# A nanobody against an inovirus Gp2 family protein

A tyrosine on one of the target's helices stands out in this binding site, between an acidic loop and a helical stretch that also carries a histidine and an aspartate. The target was an inovirus Gp2 family protein from Enterobacterales, and the binder was a 116-residue nanobody. All structures and outcomes were computed by a structure prediction model, not measured.

Target sequence: MKLNMNHGLLNKYHLNRFEEVIQRMLKDTSRVMAFRLDLRLPDGELDIDKDSAVITRFFASLRAQIKAHERNNRKRGIRVYPCNLQYLWVREFGLEKNKKHYHLLILVNKDAYYSPGDISGKLDTKKGVLTLMAIKAWLRALKLSDESYRSLVYLPSAYYHINKQQGFNSQAYRDLIYHTSYMAKLATKSSEDGERNFGCSQK

Starting nanobody: QVQLVESGGGLVRTGGSLRLSCAASGSDPGIDEVKWYRQAPGLQREWIATIGFPNFTKYASSVEGRFTGSRENEETVYLYLNNLEPEDTAVYYCEVRLLRSFRTYWGQGTQVTVSS

In silico complex, binder last:
């Protein structure tokens, strides 16, 4: 069956996919912390500009670092709350229209990560700071070793705490859904160069 | 091309109020977040508030409870300055990050003067 994929229908498709991720997260996790990250590419004309797998490598590296941190905590006798990592992302080229970049929404168990953490400071992922893991994940995905490239990751100030019992009535939930709908809109405005313009975590 | 306009400063008496405005214009400028700063004569610029998308706010302890930020829409953010004191006299700046840009933009600054 061939669907009619005009802008309105495509926007609804993206939004439905994103809402499924949020609903799955809330089904499995009573207290959720959600936050955004923006990931960009370094200046200049580079082979990585055409690499369609960079975002997949980012999430694989982030998940691997989270698992390693959990293993180290178990070995040290520290109580471990499961991360329950879920995510969604949009690719676009922004107002400058020069290079692809990614807008991410990341959801985790609040008991494991109360906040994204401080994006500044020493890049030491053994401390279990989620944003530092994300920086390292992005540098690894780009195959960059120079830590001065950490500025390619931007952490907006806002993050959300969502409680399952408060459900759809909380301002935090409504703000998250509003943000998610904006991301779905961006996905419909992106380049048609054969790369995916959106994605999300699997069940 | 993005243009940033700030306004709303002026002279008020102690206890008075002002509303500062930070507005972006251009093709689809959508504000991600605005950080408000102020700089008094001879002092370093200090952060006072952050207004993020869509409704996030955070304040420095020096102004919390007196200053309130709000988003009017995707292009305009306000900072309400209430119960002003002479120590609030400064040039106020907004620093804007757009949803679809990696650049930050600074306003020209707007003078707030609080007389005793």
């Amino acid at each position: 069956m061939k669907l009619n994929m005009n802008h309105g229908l495509l926007n609804k498709y993206h939004l439905n996919r994103f809402e499924e991720v949020i609903q799955r997260m809330l089904k499995d996790t009573s207290r959720v912390m959600a936050f955004r990250l923006d990931l960009r590419l370094p200046d200049g004309e580079l082979d990585i500009d055409k690499d369609s797998a960079v975002i997949t490598r980012f999430f694989a590296s982030l998940r691997a670092q989270i698992k390693a941190h959990e293993r180290n905590n178990r070995k040290r006798g520290i109580r471990v709350y499961p991360c329950n990592l879920q995510y969604l992302w949009v690719r676009e080229f922004g107002l400058e229209k020069n290079k692809k970049h990614y807008h991410l929404l990341i959801l985790v168990n609040k008991d494991a990560y109360y906040s994204p953490g401080d994006i500044s400071g020493k890049l030491d992922t053994k401390k279990g700071v989620l944003t530092l893991m994300a920086i390292k994940a992005w540098l690894r995905a780009l195959k960059l070793s120079d830590e001065s490239y950490r500025s390619l990751v931007y952490l907006p100030s806002a993050y959300y705490h969502i409680n399952k019992q408060q459900g759809f009535n909380s301002q935090a939930y409504r703000d998250l859904i509003y943000h998610t709908s904006y991301m779905a809109k961006l996905a419909t405005k992106s380049s048609e160069d054969g790369e995916r313009n959106f994605g999300c975590s699997q069940k | 091309q993005v243009q940033l306009v700030e306004s709303g400063g002026g002279l008020v008496r102690t206890g008075g109020s002002l509303r500062l405005s930070c507005a972006a214009s251009g093709s689809d400028p959508g504000i991600d977040e605005v950080k408000w700063y102020r700089q008094a004569p001879g002092l370093q610029r200090e952060w006072i508030a952050t207004i993020g998308f869509p409704n996030f706010t955070k304040y420095a302890s020096s102004v919390e409870g007196r200053f309130t930020g709000s988003r009017e829409n995707e292009e305009t953010v306000y900072l309400y300055l209430n119960n002003l004191e002479p120590e609030d006299t400064a040039v106020y700046y907004c620093e804007v990050r757009l949803l679809r840009s990696f650049r930050t933009y600074w306003g020209q600054g707007t003078q707030v003067t609080v007389s005793s």

Numbering runs sequentially along each chain and follows no antibody scheme. Each trial edited the incumbent, the best design up to that point.

At the start, the binder's CDR2 lay along the helix bearing target D175, Y178, H179 and that tyrosine, Y182. From CDR1, E33 hydrogen-bonded to target Y154 and S157. In CDR3, R97 and R100 formed salt bridges with target D38 and E92, respectively.

## CDR3 and its neighbours

Trial 1 scored Y105Q against the incumbent, and predicted binding was judged equivalent. The tyrosine, at the end of CDR3, had only grazed target E96, and glutamine found no steady partner. There was apparently little to lose, and the starting design stayed.

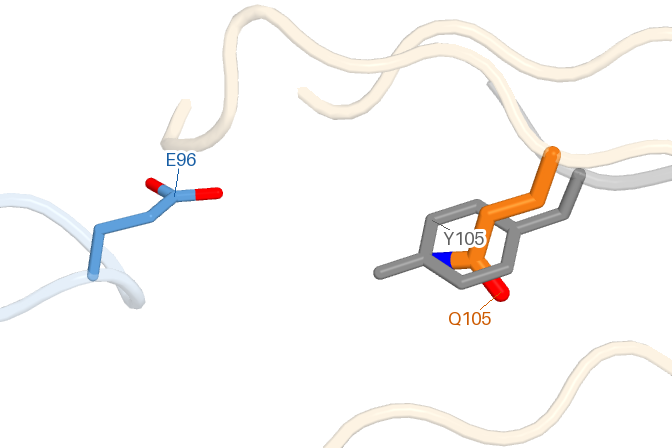
Y105Q beside target E96, with the old side chain gray, the new one orange and target residues blue. Throughout, dashed lines are the polar contacts of just the one model drawn; some don't hold up in repeat predictions, and the text doesn't count them.

In trial 2, L99F with S101G left the binder no better or worse at binding in the model. Leucine had rested against target Y182, while phenylalanine also reached target H179 and made a backbone hydrogen bond to target H103. Glycine gave up the serine's hydrogen bond to target E96. Gain and loss may have cancelled, and neither edit was kept.

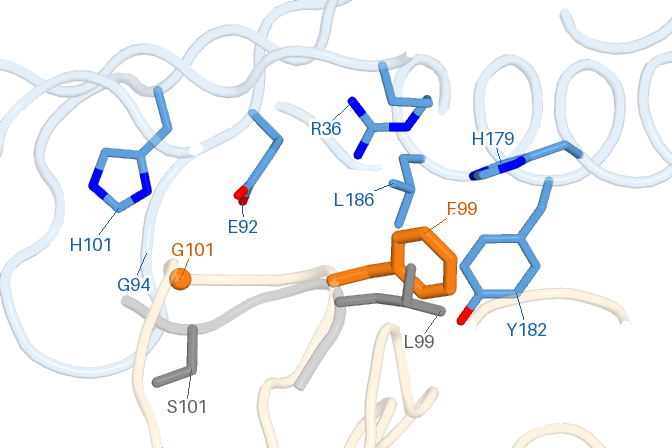
L99F and S101G among target R36, E92, G94, H101, H179, Y182 and L186.

In trial 3, the L99Y variant was predicted to recognize the target better. Where leucine had met only target Y182, tyrosine lay against target R36, H103, H179, Y182 and L186, and hydrogen-bonded to R36 and H179. A ring with a polar tip seemed well suited to this partly aromatic, partly polar recess. The variant became the incumbent.

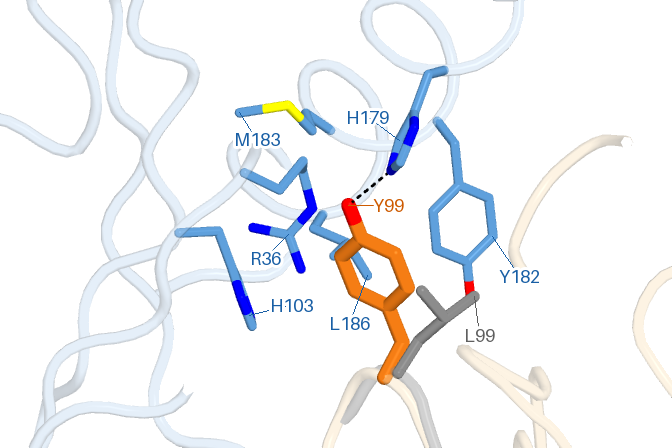
L99Y with target R36, H103, H179, Y182, M183 and L186.

Trial 4 combined G30V and R103F, which appeared beneficial to predicted binding. In CDR1, valine rested against target Y182, which glycine had hardly reached. In CDR3, phenylalanine lay against target E96, as arginine had. Added nonpolar contact may have helped, but neither edit could be credited alone. Both were carried forward.

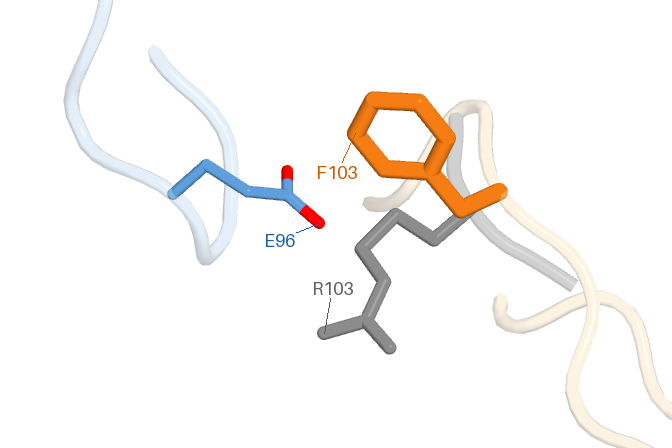
R103F beside target E96.

In trial 5, S101L tied with the incumbent on predicted affinity. Leucine replaced the serine's hydrogen bond to target E96 with simple contact against the same residue, suggesting that the bond was dispensable. Serine was retained.

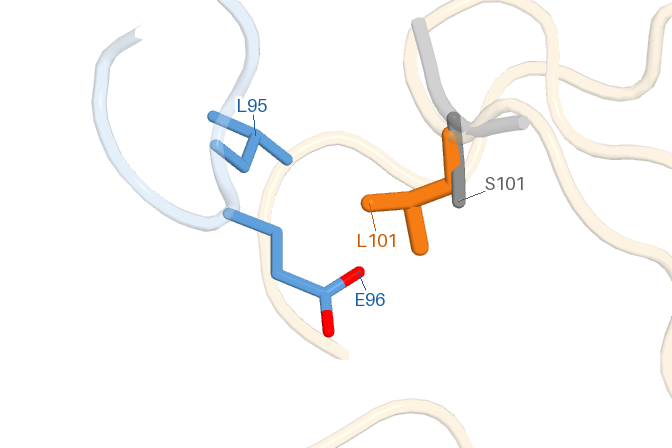
S101L with target L95 and E96.

## CDR1 and the target's charged strands

Trial 6 assessed D32P, and the modelled binder fell far below the incumbent. The CDR1 aspartate had sat near the like charge of target D38, so removing it might have seemed helpful. Yet proline made no steady contact, and binder Y99 and F102 lost contact with target R36 and D38, respectively. Proline's rigid backbone may have distorted the loop and disturbed neighbouring CDR3. The edit was discarded.

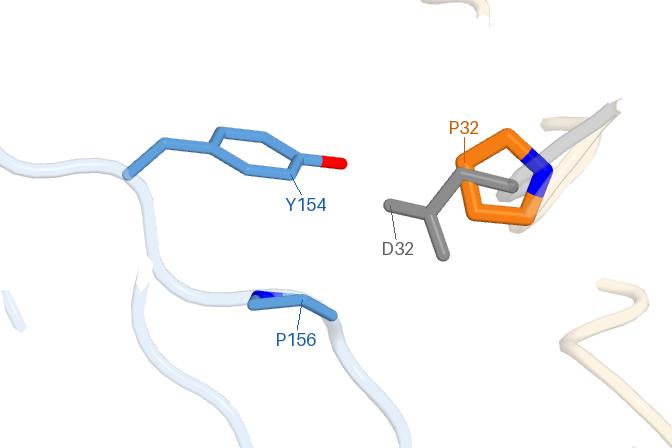
D32P with target Y154 and P156.

Trial 7 scored T50R with R100Q, and predicted binding was judged far worse. The new CDR2 arginine hydrogen-bonded to target S157, which threonine had only brushed. Glutamine, however, lost R100's salt bridge to target E92, its backbone hydrogen bond with target L95 and its close fit against the surrounding residues. Losing this charged anchor was a plausible cause, though T50R may have contributed. Neither edit was kept.

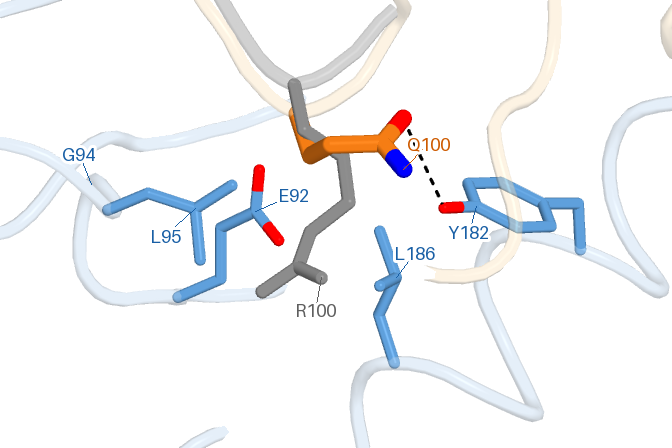
R100Q with target E92, G94, L95, Y182 and L186.

## The recess beside target Y182

In trial 8, F53L with Y99L left the binder worse at binding in the model. The CDR2 leucine kept the phenylalanine's contacts with target Y178 and H179 but no longer reached Y182. Leucine at 99 touched only target Y182 and lost the tyrosine's hydrogen bonds. Since this reversed the edit of trial 3, it probably explained at least part of the decline. The incumbent stood.

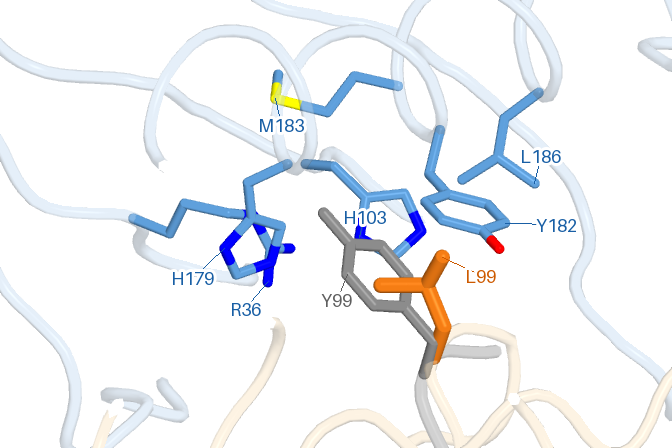
Y99L with target R36, H103, H179, Y182, M183 and L186.

In trial 9, the variant with Y99F and R100K showed poorer predicted recognition. Phenylalanine stayed against target H179 and Y182 but lacked the hydroxyl that had bonded to target R36 and H179. Lysine preserved the salt bridge to target E92 and the backbone bond with target L95, but lost contact with target G94 and L186. Either conservative edit could have been costly, and both were dropped.

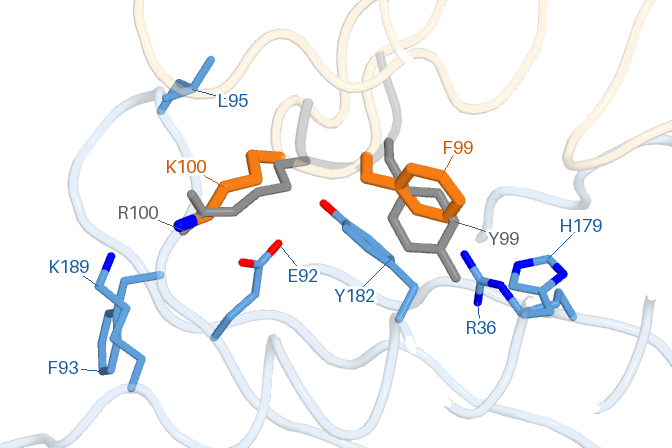
R100K and Y99F with target R36, E92, F93, L95, H179, Y182 and K189.

Trial 10 paired N55G with Y99L, which appeared detrimental to predicted binding. Glycine removed a CDR2 hydrogen bond to target D175, and leucine again reached only target Y182. The result resembled trial 8, so the separate cost of N55G remained unknown. The pair was not kept.

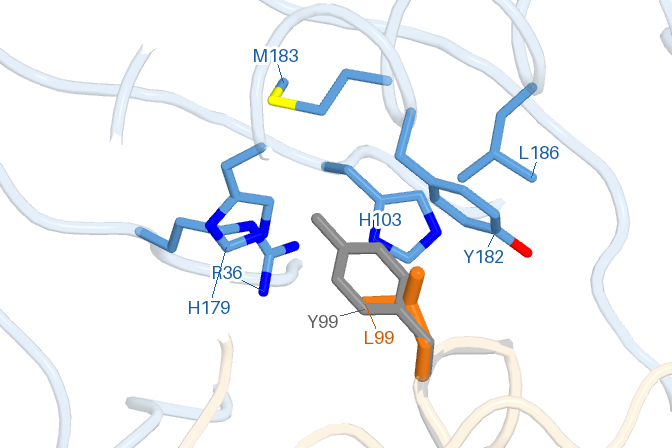
Y99L among target R36, H103, H179, Y182, M183 and L186.

## Around the target's acidic loop

In trial 11, S27F tied with the incumbent on predicted affinity. Both serine and phenylalanine at this CDR1 position merely skimmed target L95, so the added bulk apparently found nothing to fill. Serine stayed.

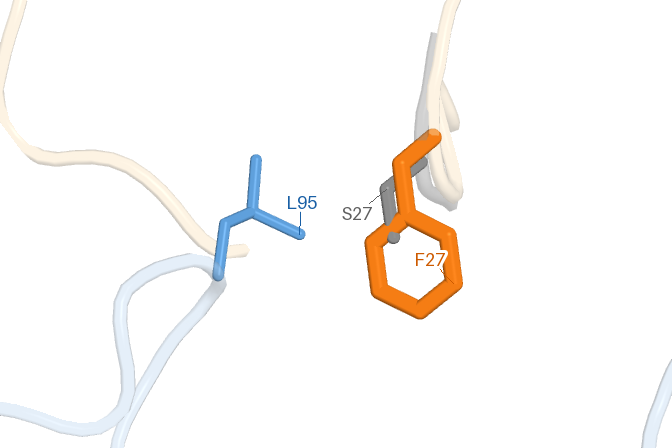
S27F near target L95.

Trial 12 assessed S101N, and the modelled binder performed like the incumbent. Asparagine lost the hydrogen bond to target E96 and only brushed target L95. As in trial 5, that bond seemed to matter little, and the incumbent was unchanged.

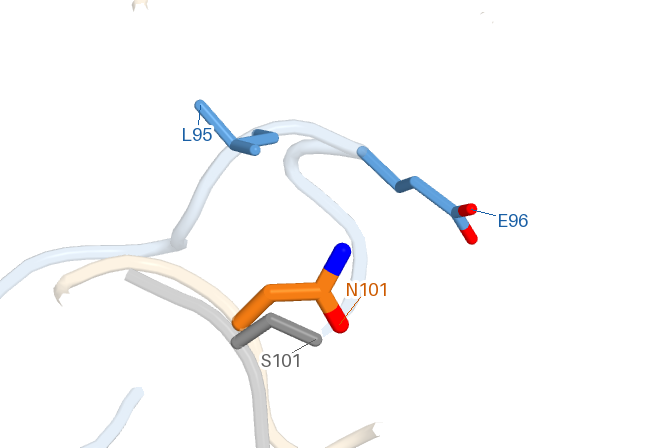
S101N with target L95 and E96.

Trial 13 scored Y105L, and predicted binding was judged equivalent. The tyrosine's faint contact with target E96 vanished, and leucine made no lasting one. Together with trial 1, this suggested a peripheral position. The edit was not adopted.

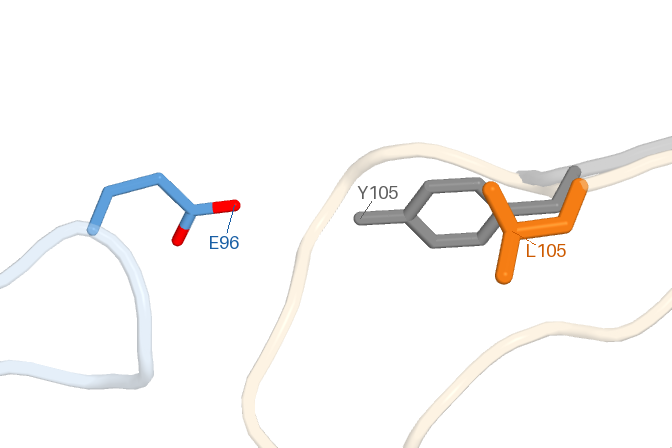
Y105L near target E96.

In trial 14, Y99T with S101H left the binder far worse at binding in the model. The new histidine lay against target L95 and E96 in place of the serine's hydrogen bond. Threonine kept only target Y182 from the tyrosine's broad set of partners. Because position 101 had tolerated other edits, the vacated recess was the likelier cause, although this trial did not isolate it. Both edits were discarded.

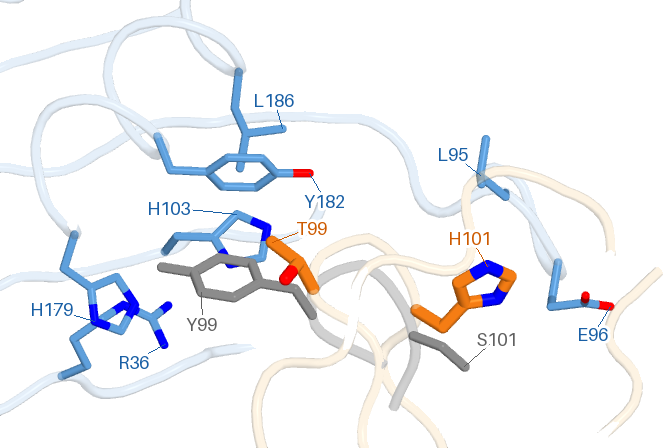
Y99T and S101H with target R36, L95, E96, H103, H179, Y182 and L186.

## CDR2, CDR3 and the surfaces beneath them

In trial 15, the variant with F53A and S101Y was predicted to recognize the target better. Alanine gave up the phenylalanine's contact with target Y182, but stayed against target Y178 and gained a backbone hydrogen bond to target H179. Tyrosine at 101 covered target L95 and E96, where serine had bonded to E96.

Elsewhere, binder P54 gained contact with target H179, framework R71 hydrogen-bonded to target Y178, and binder D32 formed a salt bridge with target R36, while binder V30 left target Y182. The smaller side chain may have let CDR2 settle closer to the helix, but the edits were not tested separately. Both entered the incumbent.

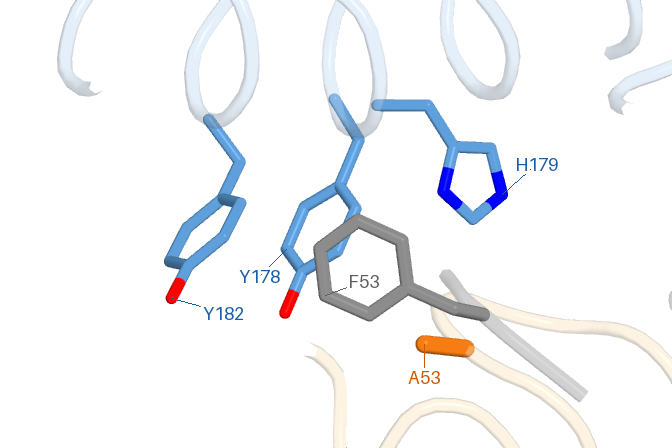
F53A with target Y178, H179 and Y182.

Trial 16 combined N55H and Y99N, which appeared inconsequential for predicted binding. Histidine kept the asparagine's hydrogen bond to target D175 and added one to target Q171. In this incumbent, Y99 had a smaller role, bonding to target H179 and touching Y182, and asparagine preserved the latter contact. Either the histidine compensated or the tyrosine now mattered less. The incumbent stood.

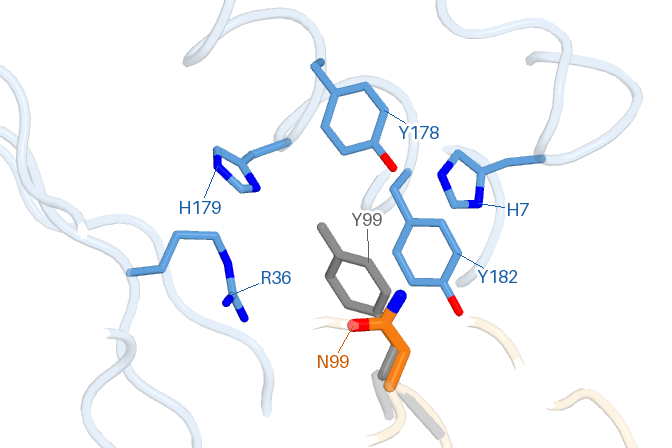
Y99N with target H7, R36, Y178, H179 and Y182.

In trial 17, P54E lost heavily to the incumbent on predicted affinity. Proline had fitted against target D175, Y178 and H179, whereas glutamate only grazed target M1. Binder A53 and R71 also lost their hold on the helix. A flexible, negative side chain probably suited neither the shape of the loop nor the neighbouring target D175. Proline was retained.

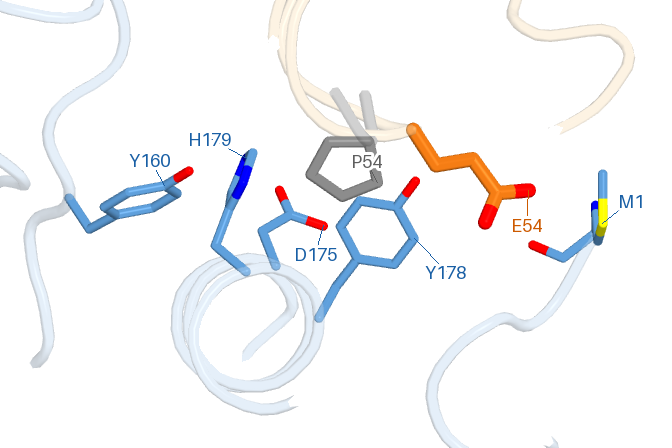
P54E with target M1, Y160, D175, Y178 and H179.

Trial 18 assessed Y101S with F102M, and the modelled binder performed like the incumbent. Serine exchanged the tyrosine's contacts with target L95 and E96 for a hydrogen bond to E96. Phenylalanine had spanned target D38 to R40, H101 and L152 to Y154, while methionine kept only target R40 and H101. A new salt bridge from binder D28 to target K189 may have offset this, but the contacts did not clearly explain the tie. Neither edit was kept.

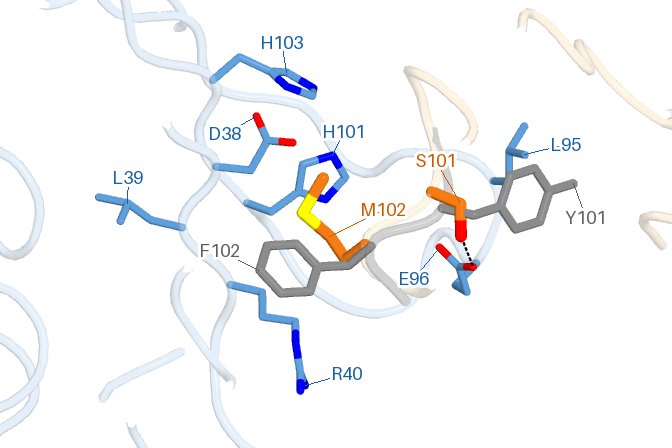
F102M and Y101S with target D38, L39, R40, L95, E96, H101 and H103.

## What the target favors

The best design came from trial 15 and carried G30V, F53A, L99Y, S101Y and R103F. It was predicted to bind far better than the starting nanobody, with a confidently modelled interface.

Final nanobody: QVQLVESGGGLVRTGGSLRLSCAASGSDPVIDEVKWYRQAPGLQREWIATIGAPNFTKYASSVEGRFTGSRENEETVYLYLNNLEPEDTAVYYCEVRLYRYFFTYWGQGTQVTVSS

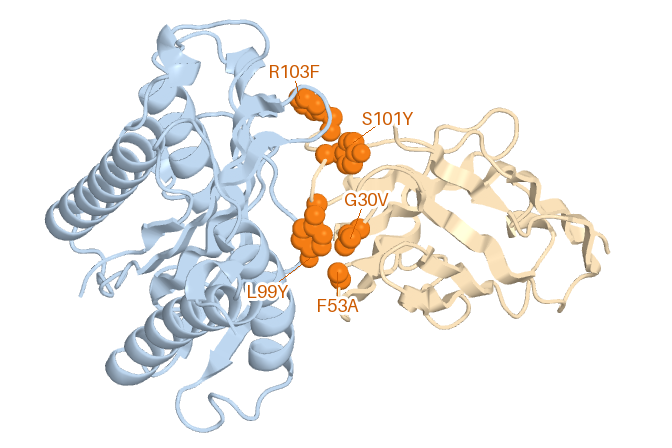
The final complex, with the target pale blue, the binder pale orange and the side chains that differ from the start as orange spheres.

The predictions favored a compact CDR2 against the target helix, with proline at 54 and a hydrogen-bonding side chain at 55 facing target D175. Alanine at 53 did well alongside tyrosine at 101. In CDR3, they favored tyrosine at 99 beside target H179 and Y182, the only edit to improve predicted binding by itself, although asparagine was tolerated in a later design together with N55H. Arginine at 100, paired with target E92, was best left in place.

Binder E33, F56 and R97 supplied untested contacts with target Y154, S157, A158 and D38. The phenylalanines at 102 and 103 lay against target R40 and made backbone bonds to target E96, though methionine could serve at 102 in the one pairing tried. Positions 27, 101 and 105 were tolerant of the single edits made there.

The predictions argued most clearly against proline at 32 and glutamate at 54. On the evidence of paired edits, they also discouraged removing the positive charge at 100, or placing leucine or threonine at 99 instead of tyrosine.